User: The target is uroporphyrin-III C-methyltransferase: MIQVKRIYDSVTEDDGYRVLIDRLWPRGFSKEDAKVDLWMKEIAPSTELRKWFHHDPDKWMEFQQRYKDELVNKKELIDQLLKLEKEKKVITLLFSAKDREKNQAMVLIEVLRDKV

The starting binder is a nanobody: EVQLVESGGGLVQPGGSLRLSCAASGFTFGDYDMSWVRQAPGKGLEWVATIDDDGITTYYVDSVKGRFTISRDNAKKSLYLQMNSLRAEDTAVYYCARIMGVIISPPMSVDISHRGQGTLVTVSS

Backbone model:
Amino acid sequence: MIQVKRIYDSVTEDDGYRVLIDRLWPRGFSKEDAKVDLWMKEIAPSTELRKWFHHDPDKWMEFQQRYKDELVNKKELIDQLLKLEKEKKVITLLFSAKDREKNQAMVLIEVLRDKV
Amino acid sequence: EVQLVESGGGLVQPGGSLRLSCAASGFTFGDYDMSWVRQAPGKGLEWVATIDDDGITTYYVDSVKGRFTISRDNAKKSLYLQMNSLRAEDTAVYYCARIMGVIISPPMSVDISHRGQGTLVTVSS
Repeated sequence: MIQVKRIYDSVTEDDGYRVLIDRLWPRGFSKEDAKVDLWMKEIAPSTELRKWFHHDPDKWMEFQQRYKDELVNKKELIDQLLKLEKEKKVITLLFSAKDREKNQAMVLIEVLRDKV
Repeated sequence: EVQLVESGGGLVQPGGSLRLSCAASGFTFGDYDMSWVRQAPGKGLEWVATIDDDGITTYYVDSVKGRFTISRDNAKKSLYLQMNSLRAEDTAVYYCARIMGVIISPPMSVDISHRGQGTLVTVSS
């Protein structure tokens, strides 16, 4: 099972293995307090793409396609997440963005579910 | 093809210094966090240090803090490890590694995608 959660939401036992997919460490959390198991910053959108998008809803459709294009070149990271799901049974992709619907985690989970 | 080639290892006395280099090719070097890991004789891999893709944020295993400095030159596609005040327990094969992520759960480590063949560092009287 692969699920998505905002890192600022409460930690629960149902989260399973917690994977942060932001390029930058979230503000306001020590590494000890965040309860992140794996910080996979390399699967996050490139710095250029993140800065270009800047959470602009008008850019959401183009962001999705550009991030999917970047993920084509990150097969090893995709395969690692699928392996972790098999091993851990539940993984939670963590993101810090305020928009719960228009963020990189929603694109990544779509890509992961299409590979099953 | 991703290639990582380490150099600069050798024999050094306790208290001495060495500078390791890693030449990277086959990928966009500046897009990836990079690490040094080491393997002492008869032991598993130990994470040593990590540097972020722009060269600003660094992390070190406690045993090397204050003695080792990780750095990178993205224009030259090179990773470096300056090792000062070397001790016998630093004896290991040192590997340049491209990582998939940082394992935060204690003990901290890295998830490696690629590493080179390594360079031997021997610290002996």

Where do they meet?

Advisor: The target's site spans helix residues K41, E42, E76, L77 and Q80, strand residue Y17, and loop residues R23, W25, K31 and V36 through M40. The binder's CDR3 pairs with the backbone of target D37 and W39 and reaches E76, L77 and Q80, while CDR1 meets K41 and E42. Numbering runs sequentially along each chain, not by an antibody scheme. The structures and binding outcomes here are predictions, with no measurements behind them.

User: Does mutating the binder from S to T at position 105 and H to G at position 114 leave binding unchanged?

Advisor: No, predicted binding drops sharply. At the start, CDR3's S105 hydrogen-bonds to target D37, and H114 grazes target E76. The mutant cannot be placed reliably on the target, and neither mutation can be blamed alone. The start remains the running best.

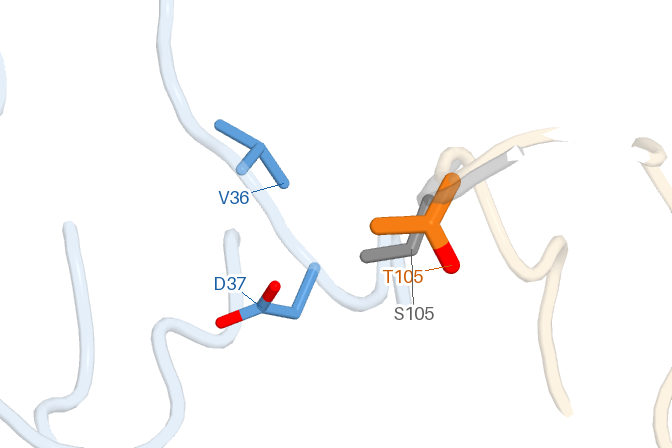
S to T at position 105, with the old side chain gray, the new one orange, and target V36 and D37 blue. Throughout, dashed lines are the polar contacts of just the one model drawn; only those that persist from model to model count as bonds in the text.

User: With V to L at position 102, does the design bind more tightly than the running best?

Advisor: Yes, far more tightly in the prediction, and it becomes the running best. Either CDR3 residue makes a backbone hydrogen bond with target W39. Nearby, binder I104 gains packing against target W25, while S105 loses its hydrogen bond to target D37. Leucine may help by letting the loop settle differently.

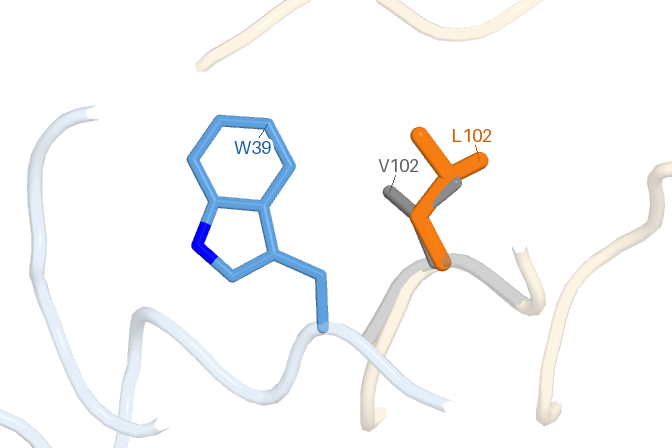
V to L at position 102, beside target W39.

User: Is M to L at position 100, with S to F at position 105, a gain or a loss?

Advisor: Seemingly a large loss in predicted binding. Binder M100 rests against target E76, L77 and Q80, and S105 against D37, but the mutant has no dependable modelled arrangement to compare. A bulky ring may fit poorly beside D37, though the paired mutations leave that uncertain.

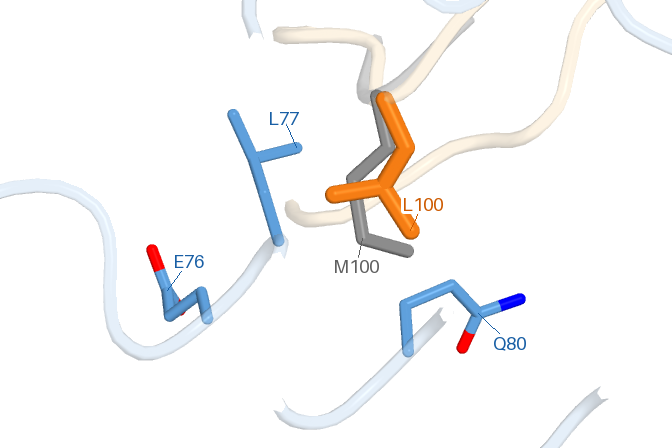
M to L at position 100, with target E76, L77 and Q80.

User: Which better describes the design with S to H at position 105: stronger than the running best, or weaker?

Advisor: A weaker binder, as predicted. Serine sits against target D37, whereas histidine only brushes V36 and D37. This suggests that a small side chain fits this stretch of the target more closely.

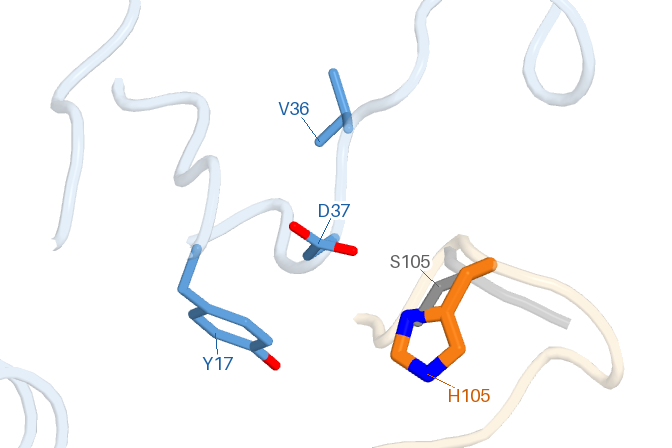
S to H at position 105, with target Y17, V36 and D37.

User: Does M to L at position 100, together with I to L at position 104, leave binding unchanged?

Advisor: No, predicted binding goes up, and both mutations carry forward. Binder L100 covers target E76, L77 and Q80 as methionine does. L104 keeps the packing on target W25 and V36 and the backbone bond to D37, but here lacks isoleucine's contacts with K31 and W39. The contacts do not explain the gain, and neither mutation earns the credit alone.

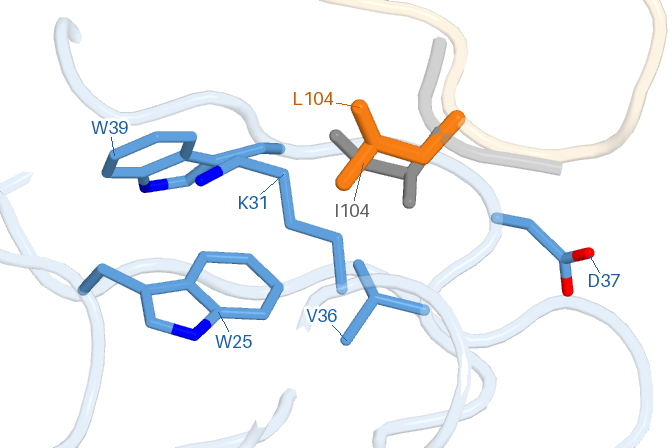
I to L at position 104, with target W25, K31, V36, D37 and W39.

User: Does L to N at position 100 give tighter binding than the running best?

Advisor: No, it is expected to bind less tightly. Asparagine retains only target L77, giving up E76 and Q80. A polar amide is probably a poor substitute for leucine against L77 and the hydrocarbon portions of its neighbours.

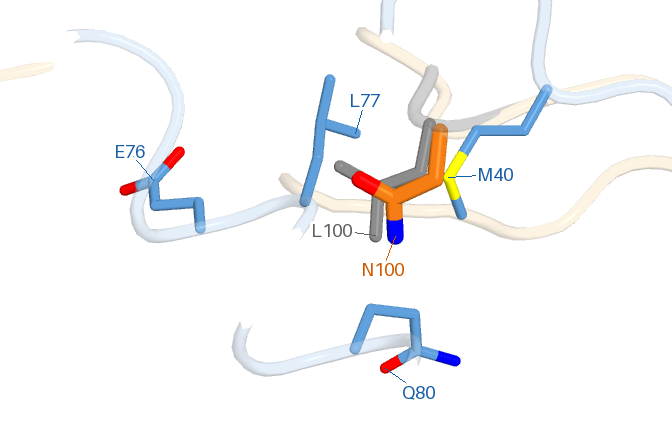
L to N at position 100, with target M40, E76, L77 and Q80.

User: In your view, is Y to R at position 32 a gain or a loss?

Advisor: A predicted gain, so it joins the running best. Tyrosine in CDR1 scarcely reaches target E42, while arginine forms salt bridges with both E42 and E76. A long, positive side chain plausibly suits these two acids. Binder D33 also gains packing on target E42, and binder S113 a hydrogen bond to E76.

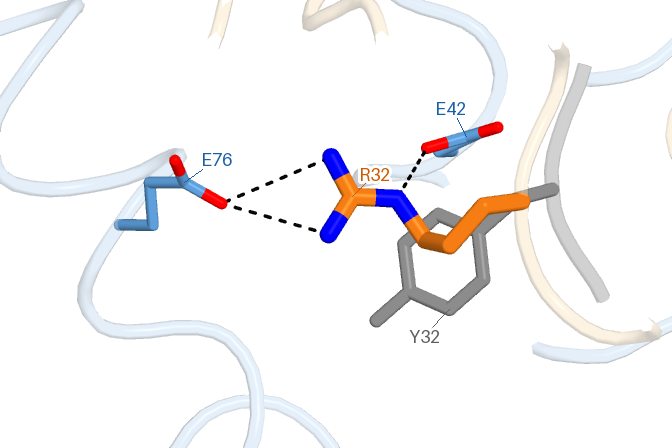
Y to R at position 32, with target E42 and E76.

User: Does L to I at position 102 make a stronger binder or a weaker one?

Advisor: A weaker one, by the prediction. Both residues lie against target W39 and bond to its backbone, and binder S105 even gains a backbone bond to target D37, so the contacts leave the loss unexplained. Isoleucine and valine both branch next to the backbone, which may suit this position less well.

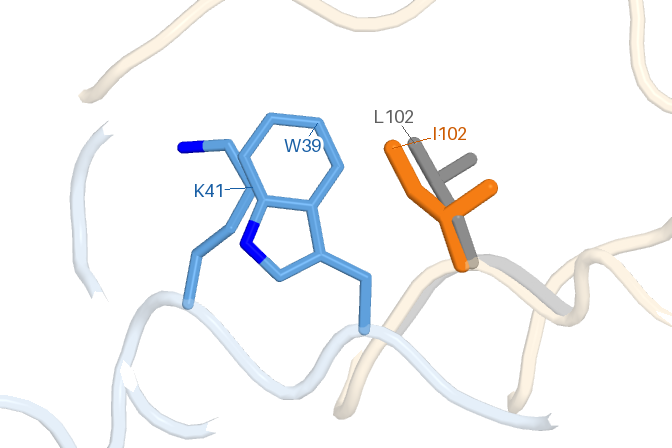
L to I at position 102, with target W39 and K41.

User: Is binding unchanged by L to V at position 100 plus L to I at position 104?

Advisor: No, computed binding falls steeply. Valine keeps target L77 and Q80 but loses E76. Isoleucine adds target W39 to the W25, K31, V36 and D37 contacts that leucine now makes, and binder Y59 gains packing on target K41. Valine's shorter reach may matter, but the two mutations cannot be separated.

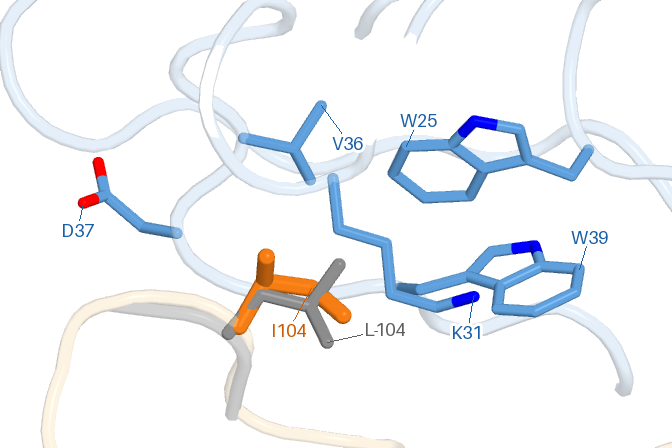
L to I at position 104, with target W25, K31, V36, D37 and W39.

User: With S to Y at position 113, does the design bind more tightly than the running best?

Advisor: No, less tightly as modelled. Tyrosine leans on target E76 in place of serine's hydrogen bond, and binder R98 loses its salt bridge to E76. New contacts, from binder R32 to the backbone of target N73 and from binder Y59 to target K41, apparently do not make up for those polar partners.

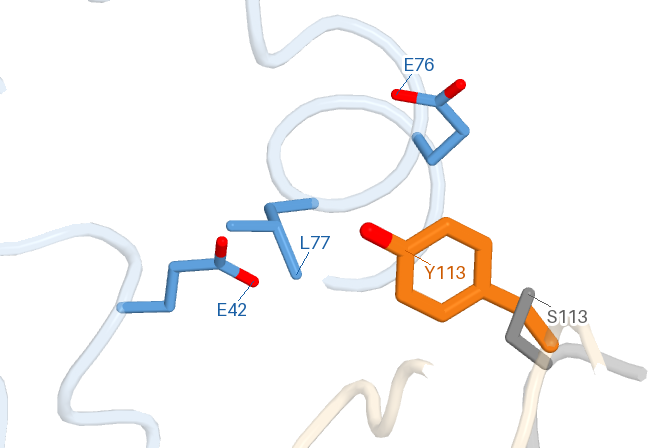
S to Y at position 113, with target E42, E76 and L77.

User: Would you call D to E at position 53 a gain or a loss?

Advisor: Seemingly neither; the prediction is a wash, and the running best stands. This CDR2 aspartate only skims target R23, while glutamate comes near the like charge of target E42. Any repulsion appears to cost little.

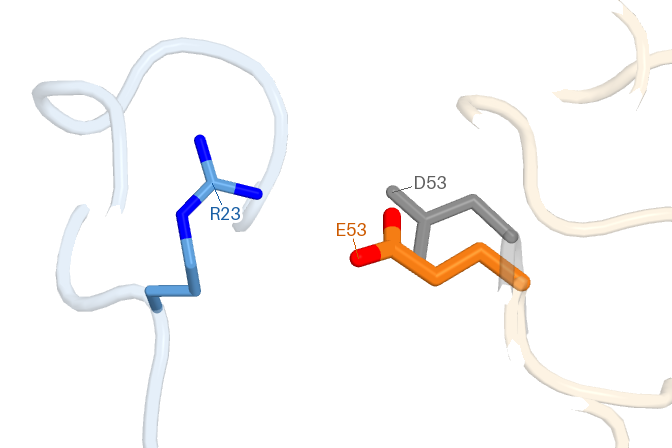
D to E at position 53, beside target R23.

User: Which describes D to E at position 33: a stronger binder or a weaker one?

Advisor: A weaker one in the prediction. Both acids form a salt bridge with target K41 and a backbone hydrogen bond with E42, while lying near E42's negative charge. Glutamate adds packing on K41, so the contacts give no clear reason for the loss.

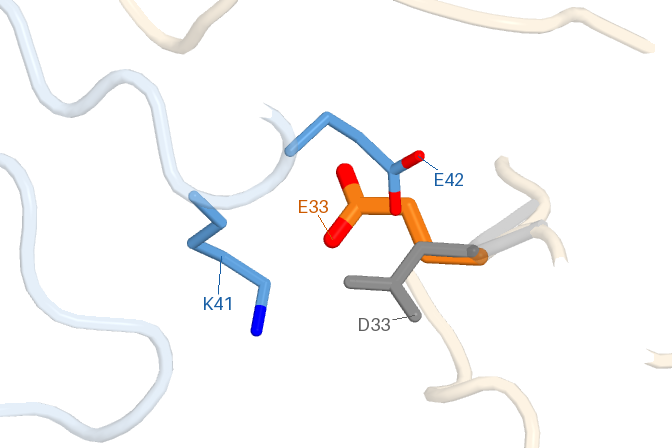
D to E at position 33, with target K41 and E42 and the old binder laid onto the new pose.

User: Does D to N at position 52 leave binding unchanged?

Advisor: No, predicted binding goes down a long way. Aspartate in CDR2 makes only marginal contact with target K41, and asparagine hydrogen-bonds to it, but binder S113 loses its bond to target E76. Charges attract even without close contact, so neutralizing an acid near K41 may cost more than the new bond returns.

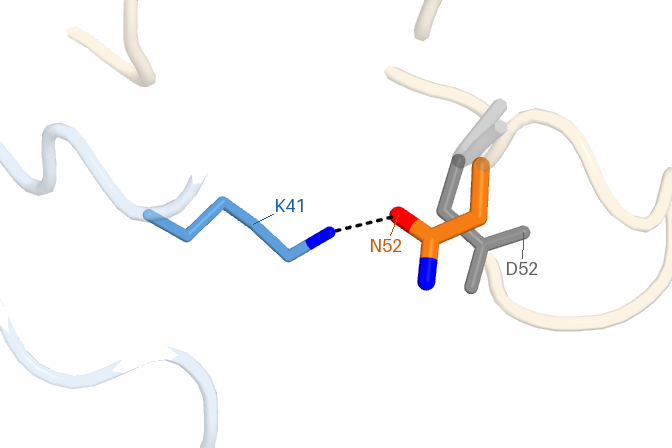
D to N at position 52, beside target K41.

User: Does D to K at position 33 give tighter binding than the running best?

Advisor: No, modelled binding is much weaker. Lysine trades the salt bridge with target K41 for one with E42, and binder R32 loses its own bridge to E42. The lysine probably competes with R32 while putting positive charge against K41.

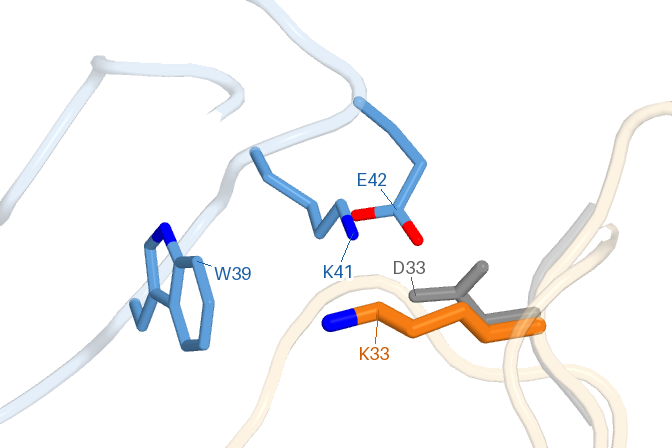
D to K at position 33, with target W39, K41 and E42.

User: Is D to I at position 111 a gain or a loss for binding?

Advisor: A predicted gain, and it carries forward. Aspartate in CDR3 touches and hydrogen-bonds to target Q80; isoleucine gives up that bond but packs against both Q80 and L38. Covering the nonpolar L38 may be the benefit. Binder S105 also gains a backbone bond to target D37, while binder D33 loses its packing on E42.

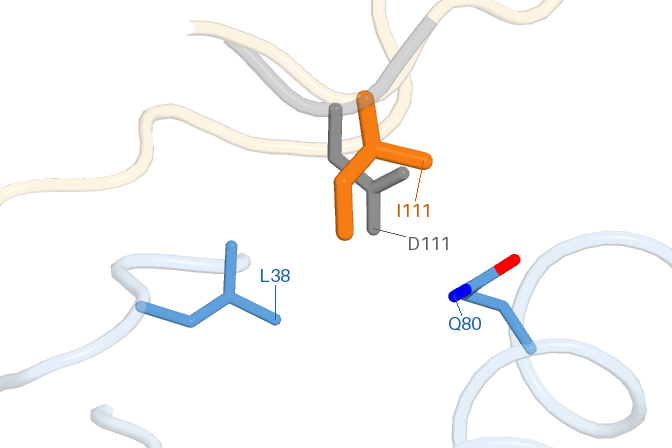
D to I at position 111, with target L38 and Q80.

User: On this running best, does D to E at position 33 make a stronger binder or a weaker one?

Advisor: Neither; it is predicted to bind about equally, so aspartate stays. Glutamate still touches target K41 but loses the salt bridge, gaining packing and a backbone hydrogen bond with E42. These may offset each other. Given its earlier loss, this mutation's effect seems to depend on the surrounding design.

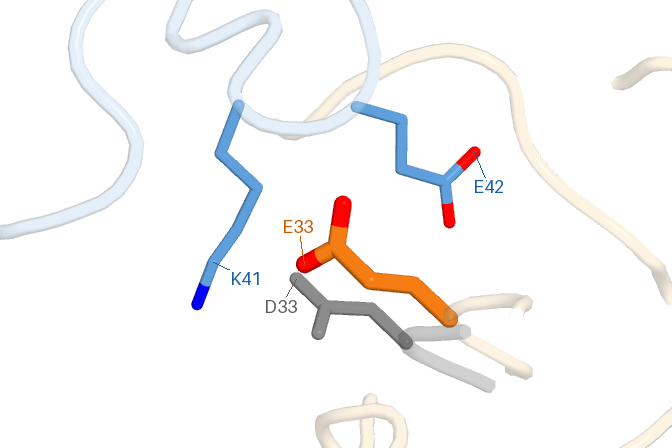
D to E at position 33, with target K41 and E42.

User: Which design is best overall?

Advisor: The one combining Y to R at position 32, M to L at position 100, V to L at position 102, I to L at position 104 and D to I at position 111. It is predicted to bind far better than the start, with a confidently modelled interface.

Its sequence is: EVQLVESGGGLVQPGGSLRLSCAASGFTFGDRDMSWVRQAPGKGLEWVATIDDDGITTYYVDSVKGRFTISRDNAKKSLYLQMNSLRAEDTAVYYCARILGLILSPPMSVIISHRGQGTLVTVSS

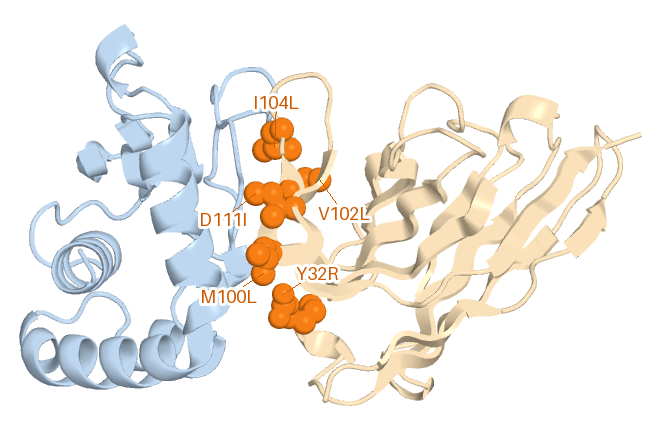
The whole final complex, with the target pale blue, the binder pale orange and side chains that differ from the start as orange spheres.

User: What does this target want from a binder?

Advisor: The predictions favor a CDR3 that pairs with the backbone of target D37 and W39 and supplies nonpolar side chains: leucine at 102, isoleucine at 111 against target L38 and Q80, and leucines at 100 and 104, supported as a pair. L100 covers target E76, L77 and Q80, and L104 covers W25 and V36.

Around that core, they favor complementary charges and small polar groups: arginine at 32 for target E42, acids at 33 and 52 for target K41, serine at 105 beside target D37, and serine at 113, which shares target E76 with binder R98. Position 53, near target R23, accepts either acid.

They disfavor a positive charge at 33, a neutral amide at 52 or 100, valine or isoleucine at 102, valine at 100 combined with isoleucine at 104, and bulky rings at 105 or 113.